The target is an ArsR family transcriptional regulator from Alphaproteobacteria: MTADSAFLAHLKEDRRLVVLRLLKEAGGSANDSILEVGLQQLGHRRGLTREVVRTELEWLKERRLVTLEMFKDTVMVASITARGASVADGHEKVEGVKVPSIF

The starting binder is a nanobody: QVQLQESGGGLVQAGGSLRLSCTVSGRTLDDGIFGWFRQAAGKGREFVAAMQPRLGLAYHTDSVKGRFTISKDSAKNTMYLQMNSLKPEDTAVYYCAHSDDLDFFYDSEGSDNWGQGTQVTVSS

Structure prediction before any mutation:
Amino acid sequence: MTADSAFLAHLKEDRRLVVLRLLKEAGGSANDSILEVGLQQLGHRRGLTREVVRTELEWLKERRLVTLEMFKDTVMVASITARGASVADGHEKVEGVKVPSIF
Amino acid sequence: QVQLQESGGGLVQAGGSLRLSCTVSGRTLDDGIFGWFRQAAGKGREFVAAMQPRLGLAYHTDSVKGRFTISKDSAKNTMYLQMNSLKPEDTAVYYCAHSDDLDFFYDSEGSDNWGQGTQVTVSS
Repeated sequence: MTADSAFLAHLKEDRRLVVLRLLKEAGGSANDSILEVGLQQLGHRRGLTREVVRTELEWLKERRLVTLEMFKDTVMVASITARGASVADGHEKVEGVKVPSIF
Repeated sequence: QVQLQESGGGLVQAGGSLRLSCTVSGRTLDDGIFGWFRQAAGKGREFVAAMQPRLGLAYHTDSVKGRFTISKDSAKNTMYLQMNSLKPEDTAVYYCAHSDDLDFFYDSEGSDNWGQGTQVTVSS
């Protein structure tokens, strides 16, 4: 396995954790556009599009870490669940989400 | 302006350990991305490890994973690189670095801020 392949696998796991933390910082809910900007402002820009954000949000929904609602068929709103908050804090582990480092 | 000062380098036998320090001023370690690069004689700088503490993220290049650990002490605004099981190929000048862009650490593009470096020499 090359270093680039390992980096790409970790990138998705990192972004999933960042999304959960951004939702917590936003008071529990945010739309896909706000999450995209938040990821970019935190230096997570490589290959990031609104469609990528939506794909990661659907992945998180499938694992019951968020709930999703479409507003006017054009805006996806994500809300963090209690399980999602537990994962974001490192109190629960879910395969595919980066385990936070303690610094 | 961010200022970075490395210390803790030296001569050590293979299998030994060293801890490098990077004292940061002008910015808290909780803001941005901080890390370590190294440069062996006659070679380019290469990424070693980085952290984004606000997000709970840490990264290590494959050749040091399991042997080197990046950490911090927020009270001293100091980043550390704990280097265990050192090998002669780890011999290099080690630099701490700062950036607000994660791509700097992935793509090795441009330097926002670098320290002056500290020499690590691992003898066989």

The target site combines helical residues, including Phe7, His10, Asp14, Arg21 and Leu42, with loops spanning Gly43 to Arg46 and Lys98 to Phe103. Numbering runs sequentially along each chain, without an antibody scheme, and all substitutions are in the nanobody's binding loops, CDR1 to CDR3. Every structure and outcome here comes from computer prediction, not measurement.

Problem: What happens with tyrosine in place of Arg54 and glutamate in place of Leu55, both in CDR2?

Solution: The mutant ranks lower than the starting design, which is kept. The loop loses a positive charge and gains a negative one, but neither design docks reliably, so no contacts explain the result.

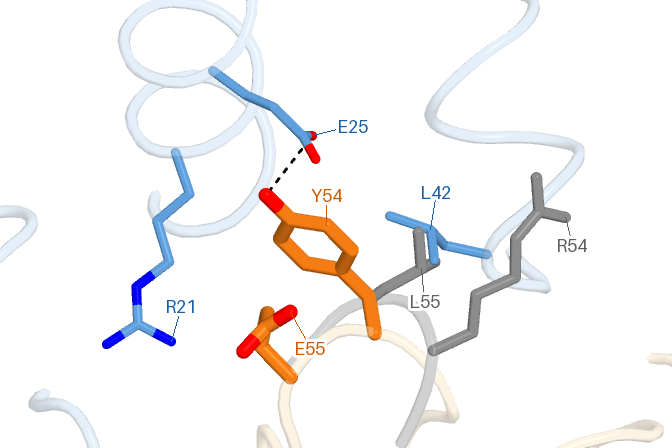
Tyr54 and Glu55 near target Arg21, Glu25 and Leu42, with the old binder laid onto the new pose; old side chains are gray, new ones orange and target residues blue. Throughout, dashed lines are the polar contacts of just the one model drawn; the text follows the consensus of the predictions, so the two can differ.

Problem: How does glutamate in place of Gln52, in CDR2, fare?

Solution: It is predicted to weaken binding and is dropped. The side chain becomes acidic at nearly the same size, and the binder's placement remains too uncertain to interpret.

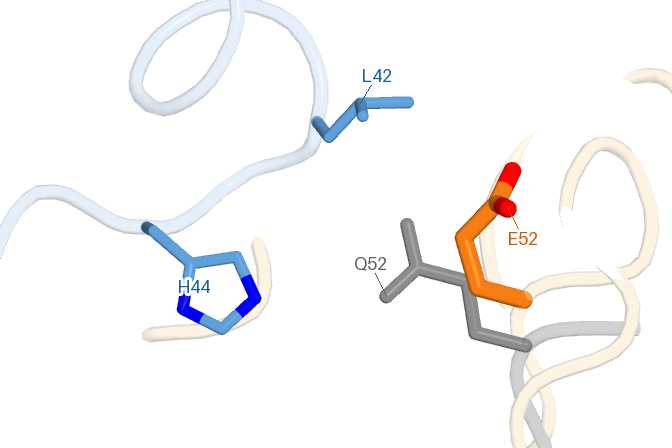
Glutamate in place of Gln52, with target Leu42 and His44.

Problem: What about arginine in place of Gln52?

Solution: Predicted affinity increases, making this the best design so far. The binder now has a defined pose, in which Arg52 forms a salt bridge with target Asp14 and rests against target Leu42, hydrogen bonding to its backbone. A long, positive side chain seems to suit this acidic spot, which would also account for glutamate's poorer showing.

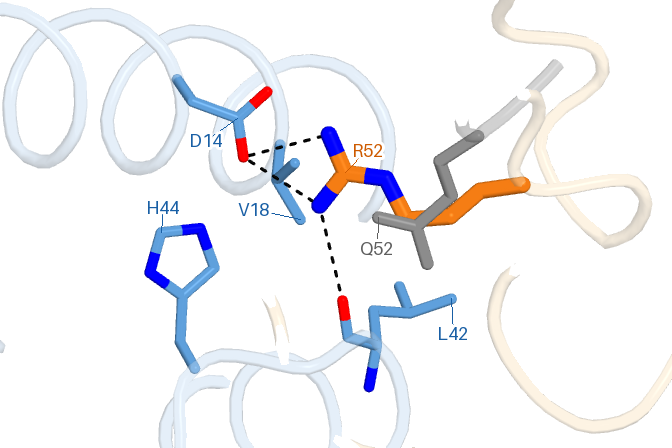
Arginine in place of Gln52, with target Asp14, Val18, Leu42 and His44.

Problem: What follows from serine in place of Tyr59, in CDR2?

Solution: The modelled interface improves greatly, and Ser59 is carried forward. Tyr59 hydrogen bonds to target Asp14 and lies against target Lys98, whereas serine only grazes that lysine. Binder Leu55 gains contact with target Leu22, although binder Ala58 loses target Phe103 and binder Arg52 nears the like-charged target Lys98. These contacts do not readily explain so large a gain; perhaps the smaller residue lets the loop settle.

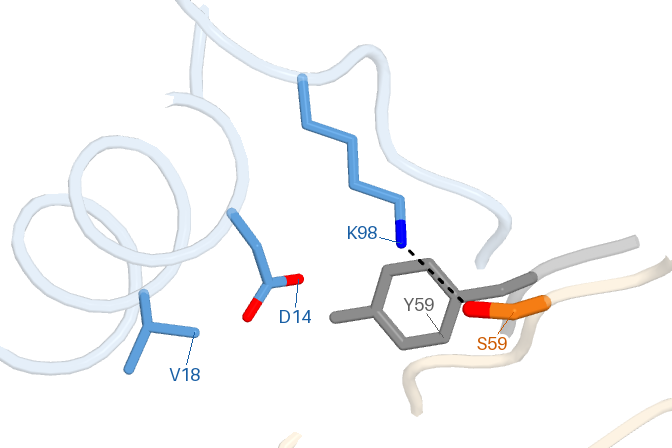
Serine in place of Tyr59, with target Asp14, Val18 and Lys98.

Problem: How does CDR2 respond to tyrosine in place of Arg52 and glycine in place of both Arg54 and Ala58?

Solution: The mutant comes out far behind in the prediction and is discarded. It has no dependable pose. Before the change, binder Arg52 and Arg54 form salt bridges with target Asp14 and Glu25, respectively, and Ala58 shares a backbone hydrogen bond with target Ser101. Lost charge pairing and added glycine flexibility could both contribute.

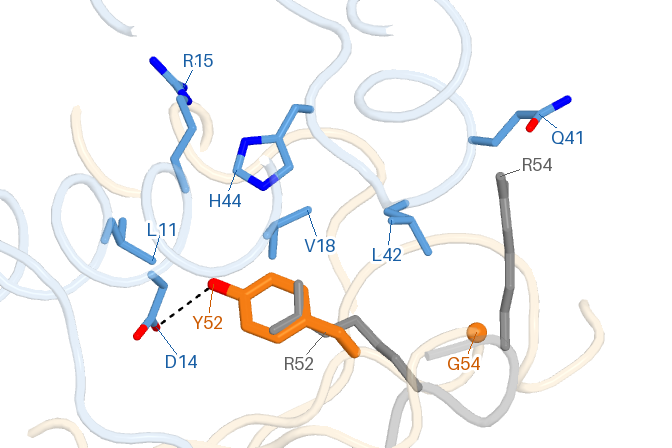
Tyrosine in place of Arg52 and glycine in place of Arg54, with target Asp14, Gln41 and Leu42.

Problem: What comes of threonine in place of Ala58 in CDR2, with isoleucine in place of Leu102 and aspartate in place of Tyr106 in CDR3?

Solution: Predicted affinity decreases sharply, so the best design so far stands. In that design, Ala58 bonds to the backbone of target Ser101, Leu102 sits against target Gly43 and His44, and Tyr106 meets target Phe7. The mutant cannot be placed with confidence, and no single substitution can be blamed.

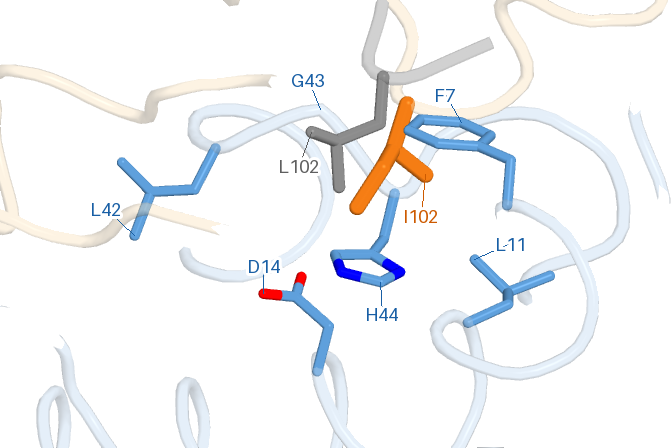
Isoleucine in place of Leu102, with target Leu11, Asp14, Gly43 and His44.

Problem: What does proline in place of Ala58 do?

Solution: It ranks lower, and alanine stays. The backbone hydrogen bond to target Ser101 disappears, plausibly because proline has no amide hydrogen and constrains the loop. The binder shifts, so that its CDR1 gains contacts with target Gln41 and Gly43, while its Met51 and Gly56 lose theirs with target Phe103. Binder Arg27 also approaches the like charge of target Arg45.

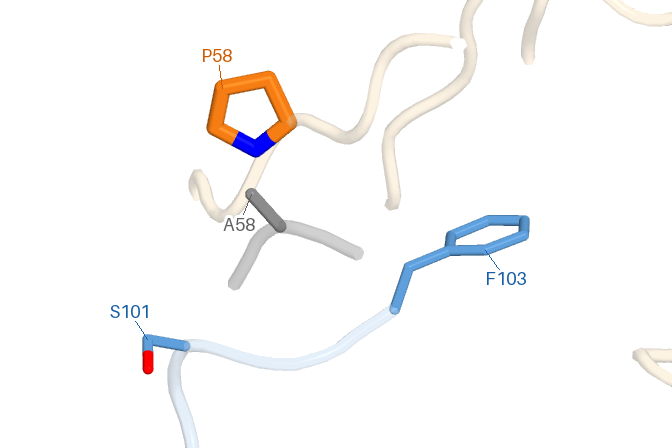
Proline in place of Ala58, with target Ser101 and Phe103.

Problem: What is the effect of isoleucine in place of Leu55 and serine in place of Leu57 in CDR2, plus phenylalanine in place of Tyr106 in CDR3?

Solution: The combination is predicted to weaken binding greatly and is set aside. No clear pose survives. Beforehand, Leu55 nestles against target Arg21, Leu22 and Leu42, Leu57 skims a largely nonpolar patch including target Leu17 and Pro100, and Tyr106 touches target Phe7. Altered branching at 55 and polarity at 57 may spoil the fit, though the lost hydroxyl at 106 could matter too.

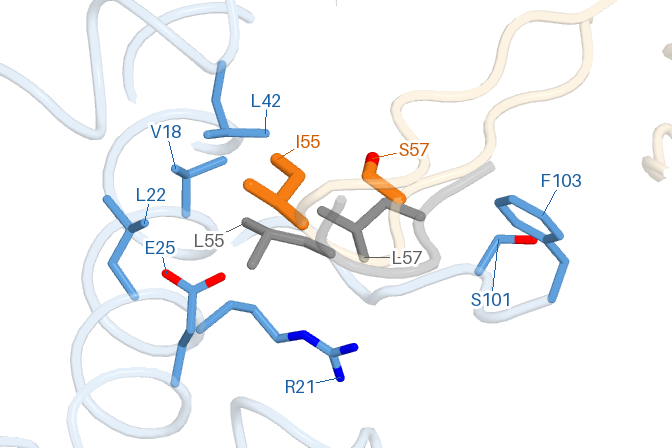
Ile55 and Ser57 with target Arg21, Leu22, Leu42 and Phe103, the mutant laid onto the earlier design's pose.

Problem: How does CDR3 fare with isoleucine in place of Leu102, methionine in place of Phe105 and tyrosine in place of Gly110?

Solution: This mutant comes out ahead in the prediction, and all three substitutions are kept. Binder Ile102 preserves leucine's backbone hydrogen bond to target Gly43 and its packing against target Gly43 and His44. Neither residue at 105 makes lasting contact. Tyr110 reaches target Arg46, which glycine does not, while binder Asp103 stops packing there and binder Leu57 gains target Leu17. An aromatic ring against arginine is a plausible benefit, but its share is not isolated.

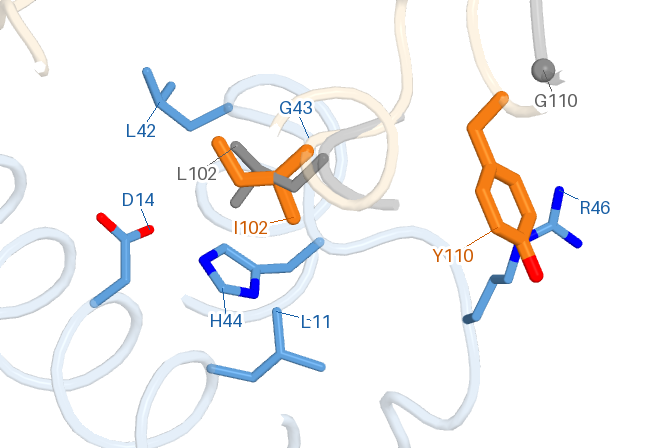
Isoleucine in place of Leu102 and tyrosine in place of Gly110, with target Gly43, His44 and Arg46.

Problem: What happens with threonine in place of Ala58 and valine in place of the binder's Ile102?

Solution: The modelled interface deteriorates, and neither is adopted. Thr58 adds hydrogen bonds to target Ser101 and touches target Phe103, while Val102 keeps isoleucine's contacts. Elsewhere, binder Leu57 loses target Leu17 and binder Asp101 loses target Arg45. The extra hydrogen bonds may not make up for that lost packing.

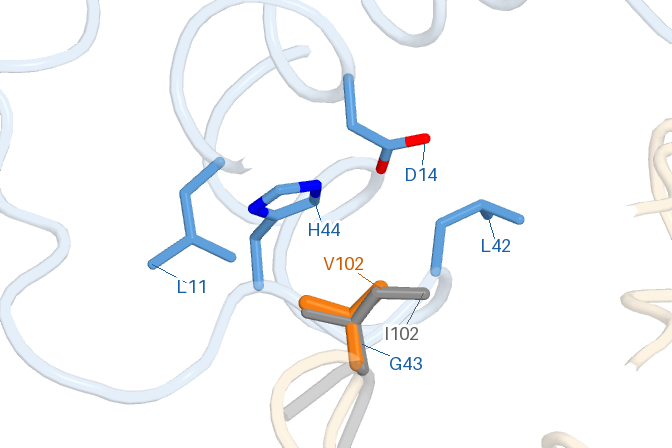
Valine in place of binder Ile102, with target Leu11, Gly43 and His44.

Problem: What does aspartate in place of Tyr106 do alone?

Solution: Predicted affinity decreases, leaving the best design so far unchanged. The tyrosine ring lies against target Phe7 and His10, whereas the short, charged aspartate only brushes Phe7. Binder Asp100 and Asp101 also lose contacts with target Arg45, suggesting that CDR3 loosens in this pose.

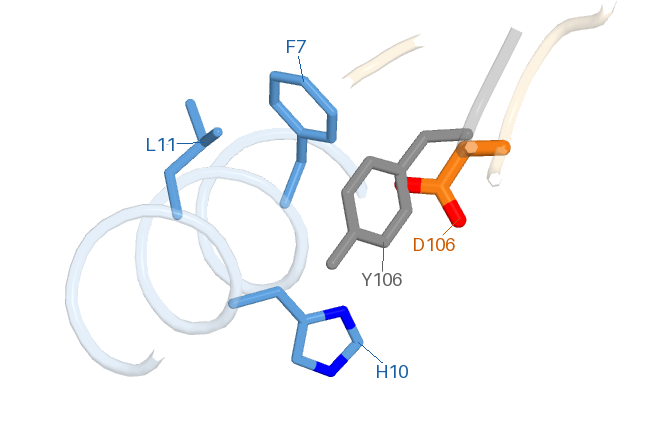
Aspartate in place of Tyr106, with target Phe7, His10 and Leu11.

Problem: What about phenylalanine in place of Ile33, in CDR1, together with aspartate in place of Tyr106?

Solution: The pair is predicted to strengthen binding and gives the new best design so far. Like isoleucine, Phe33 makes only glancing contact with target Leu42 and Gly43, and it also grazes target Asp14. The pose shifts, however, and Asp106 lies against target Ala3 and Phe7. Binder Gly56 gains backbone hydrogen bonds with target Ser101 and Ile102, and binder Met51 moves from target Phe103 to target Ile102, while binder Arg54 loses its salt bridge. Since Asp106 alone ranks lower, Phe33 makes the difference here, possibly by favoring the new pose.

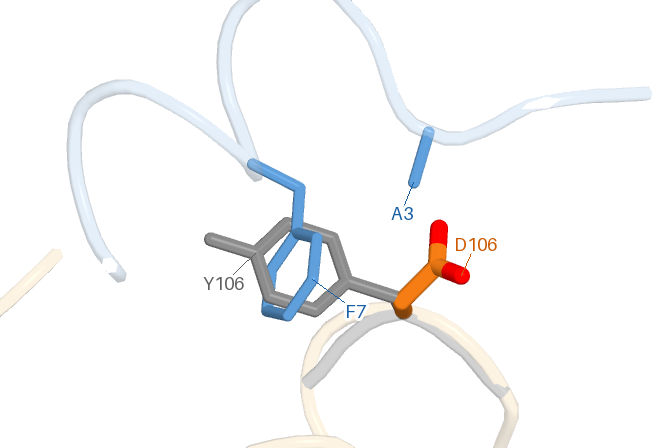
Aspartate in place of Tyr106, with target Ala3 and Phe7, the old binder laid onto the new pose.

Problem: What results from threonine in place of Ala58 and tyrosine in place of Asp106?

Solution: The mutant ranks much lower and is not kept. Tyr106 regains target His10 alongside Phe7, but lacks aspartate's contact with target Ala3. Thr58 meets target Phe103, giving up alanine's backbone hydrogen bond to target Lys98 and its packing against target Ile102. Binder Met51 and Gly56 lose that isoleucine too. A disturbed CDR2 may be the cause, though either substitution could be responsible.

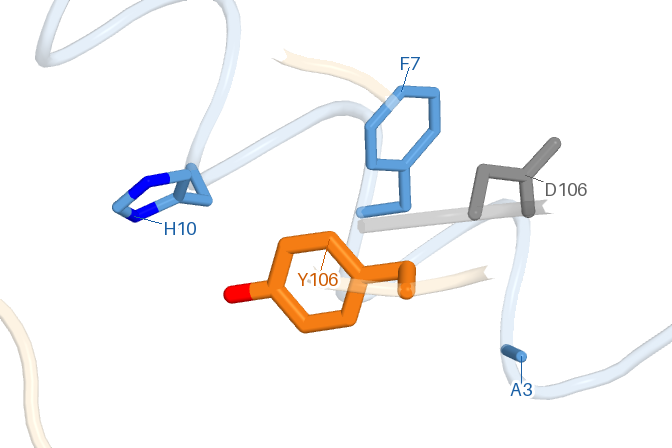
Tyrosine in place of Asp106, with target Ala3, Phe7 and His10.

Problem: How does glycine in place of Asp103, in CDR3, fare?

Solution: The modelled interface deteriorates markedly, so aspartate stays. Asp103 rests against target Arg46 and forms a salt bridge with it, while glycine merely skims target Phe7, Leu11 and Arg46. The binder shifts, and its Met51, Gly56 and Ala58 lose contacts with target Ile102. The charge pair probably helps anchor the whole pose.

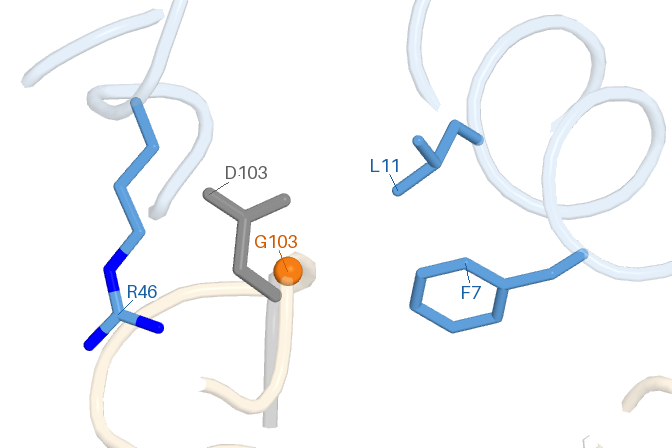
Glycine in place of Asp103, with target Phe7, Leu11 and Arg46.

Problem: What follows from glutamine in place of Phe33 and aspartate in place of Ala58?

Solution: Predicted affinity decreases steeply, and both are dropped. The binder no longer docks in a reliable way. Glutamine removes the ring beside target Leu42 and Gly43, and aspartate puts a charge where alanine meets the nonpolar target Ile102. Either could unsettle the interface.

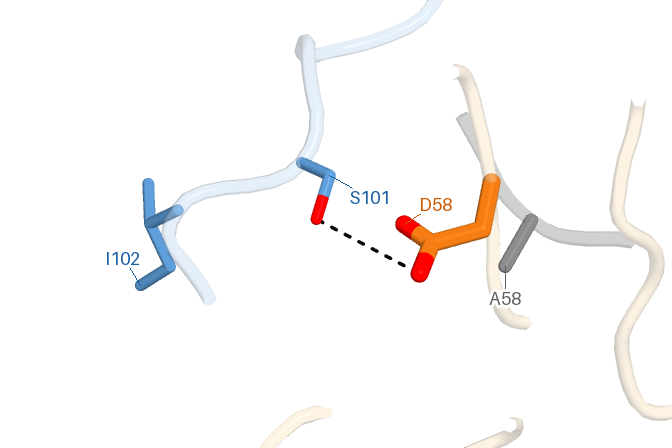
Aspartate in place of Ala58, with target Ser101 and Ile102.

Problem: What comes of tyrosine in place of Leu57 in CDR2, with asparagine in place of Asp106 and isoleucine in place of Tyr110 in CDR3?

Solution: The mutant comes out behind in the prediction and is not adopted. Tyr57 trades leucine's contacts with target Leu17 and Pro100 for target His10 and Asp14, hydrogen bonding to the latter. Asn106 keeps target Phe7 but loses Ala3, and Ile110 packs against target Arg46, which Tyr110 by now only grazes. Binder Arg52 stops packing against target Leu42, and binder Ala58 loses its bond to target Lys98. These losses may outweigh the new contacts.

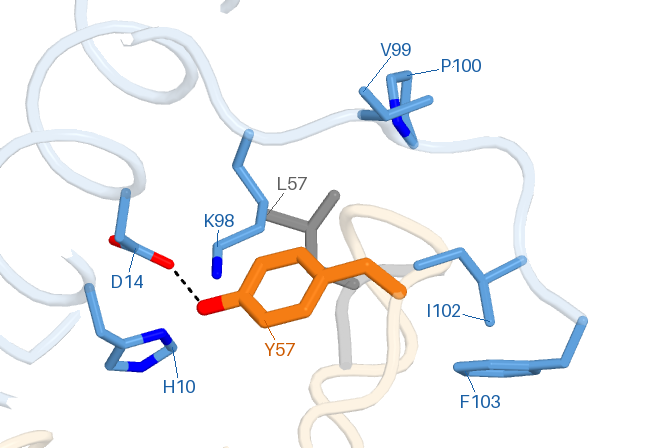
Tyrosine in place of Leu57, with target His10, Asp14, Lys98 and Pro100.

The best design overall carries Phe33, Arg52, Ser59, Ile102, Met105, Asp106 and Tyr110. It ranks far higher than the start and has a confidently predicted interface.

Its sequence is: QVQLQESGGGLVQAGGSLRLSCTVSGRTLDDGFFGWFRQAAGKGREFVAAMRPRLGLASHTDSVKGRFTISKDSAKNTMYLQMNSLKPEDTAVYYCAHSDDIDFMDDSEYSDNWGQGTQVTVSS

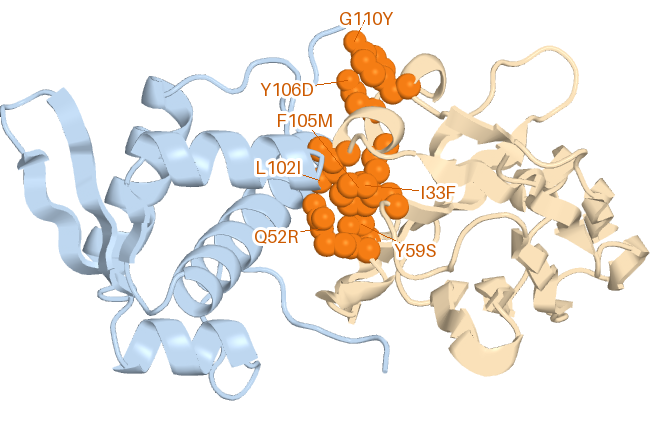
The final complex, with the target pale blue, the binder pale orange and side chains that differ from the start as orange spheres.

Against this target, the predictions favor two complementary charges: arginine at binder position 52 for target Asp14, and aspartate at 103 for target Arg46. They also favor a CDR2 that lies closely along the target loop from Lys98 to Ile102, with binder Met51, Leu57 and Ala58 supplying nonpolar packing, Gly56 backbone hydrogen bonds, and the small Ser59 a hydrogen bond to target Lys98. Binder Leu55 adds packing against target Arg21.

In CDR3, the favored design sets an aliphatic residue at 102 against target Leu11, Asp14 and His44, and methionine at 105 against target Phe7 and His10. Aspartate at 106 is favored only alongside phenylalanine at 33. The predictions argue against removing either anchoring charge, and every mutant that replaces binder Ala58 or puts a more polar residue at 57 ranks lower, although most of those carry other substitutions too.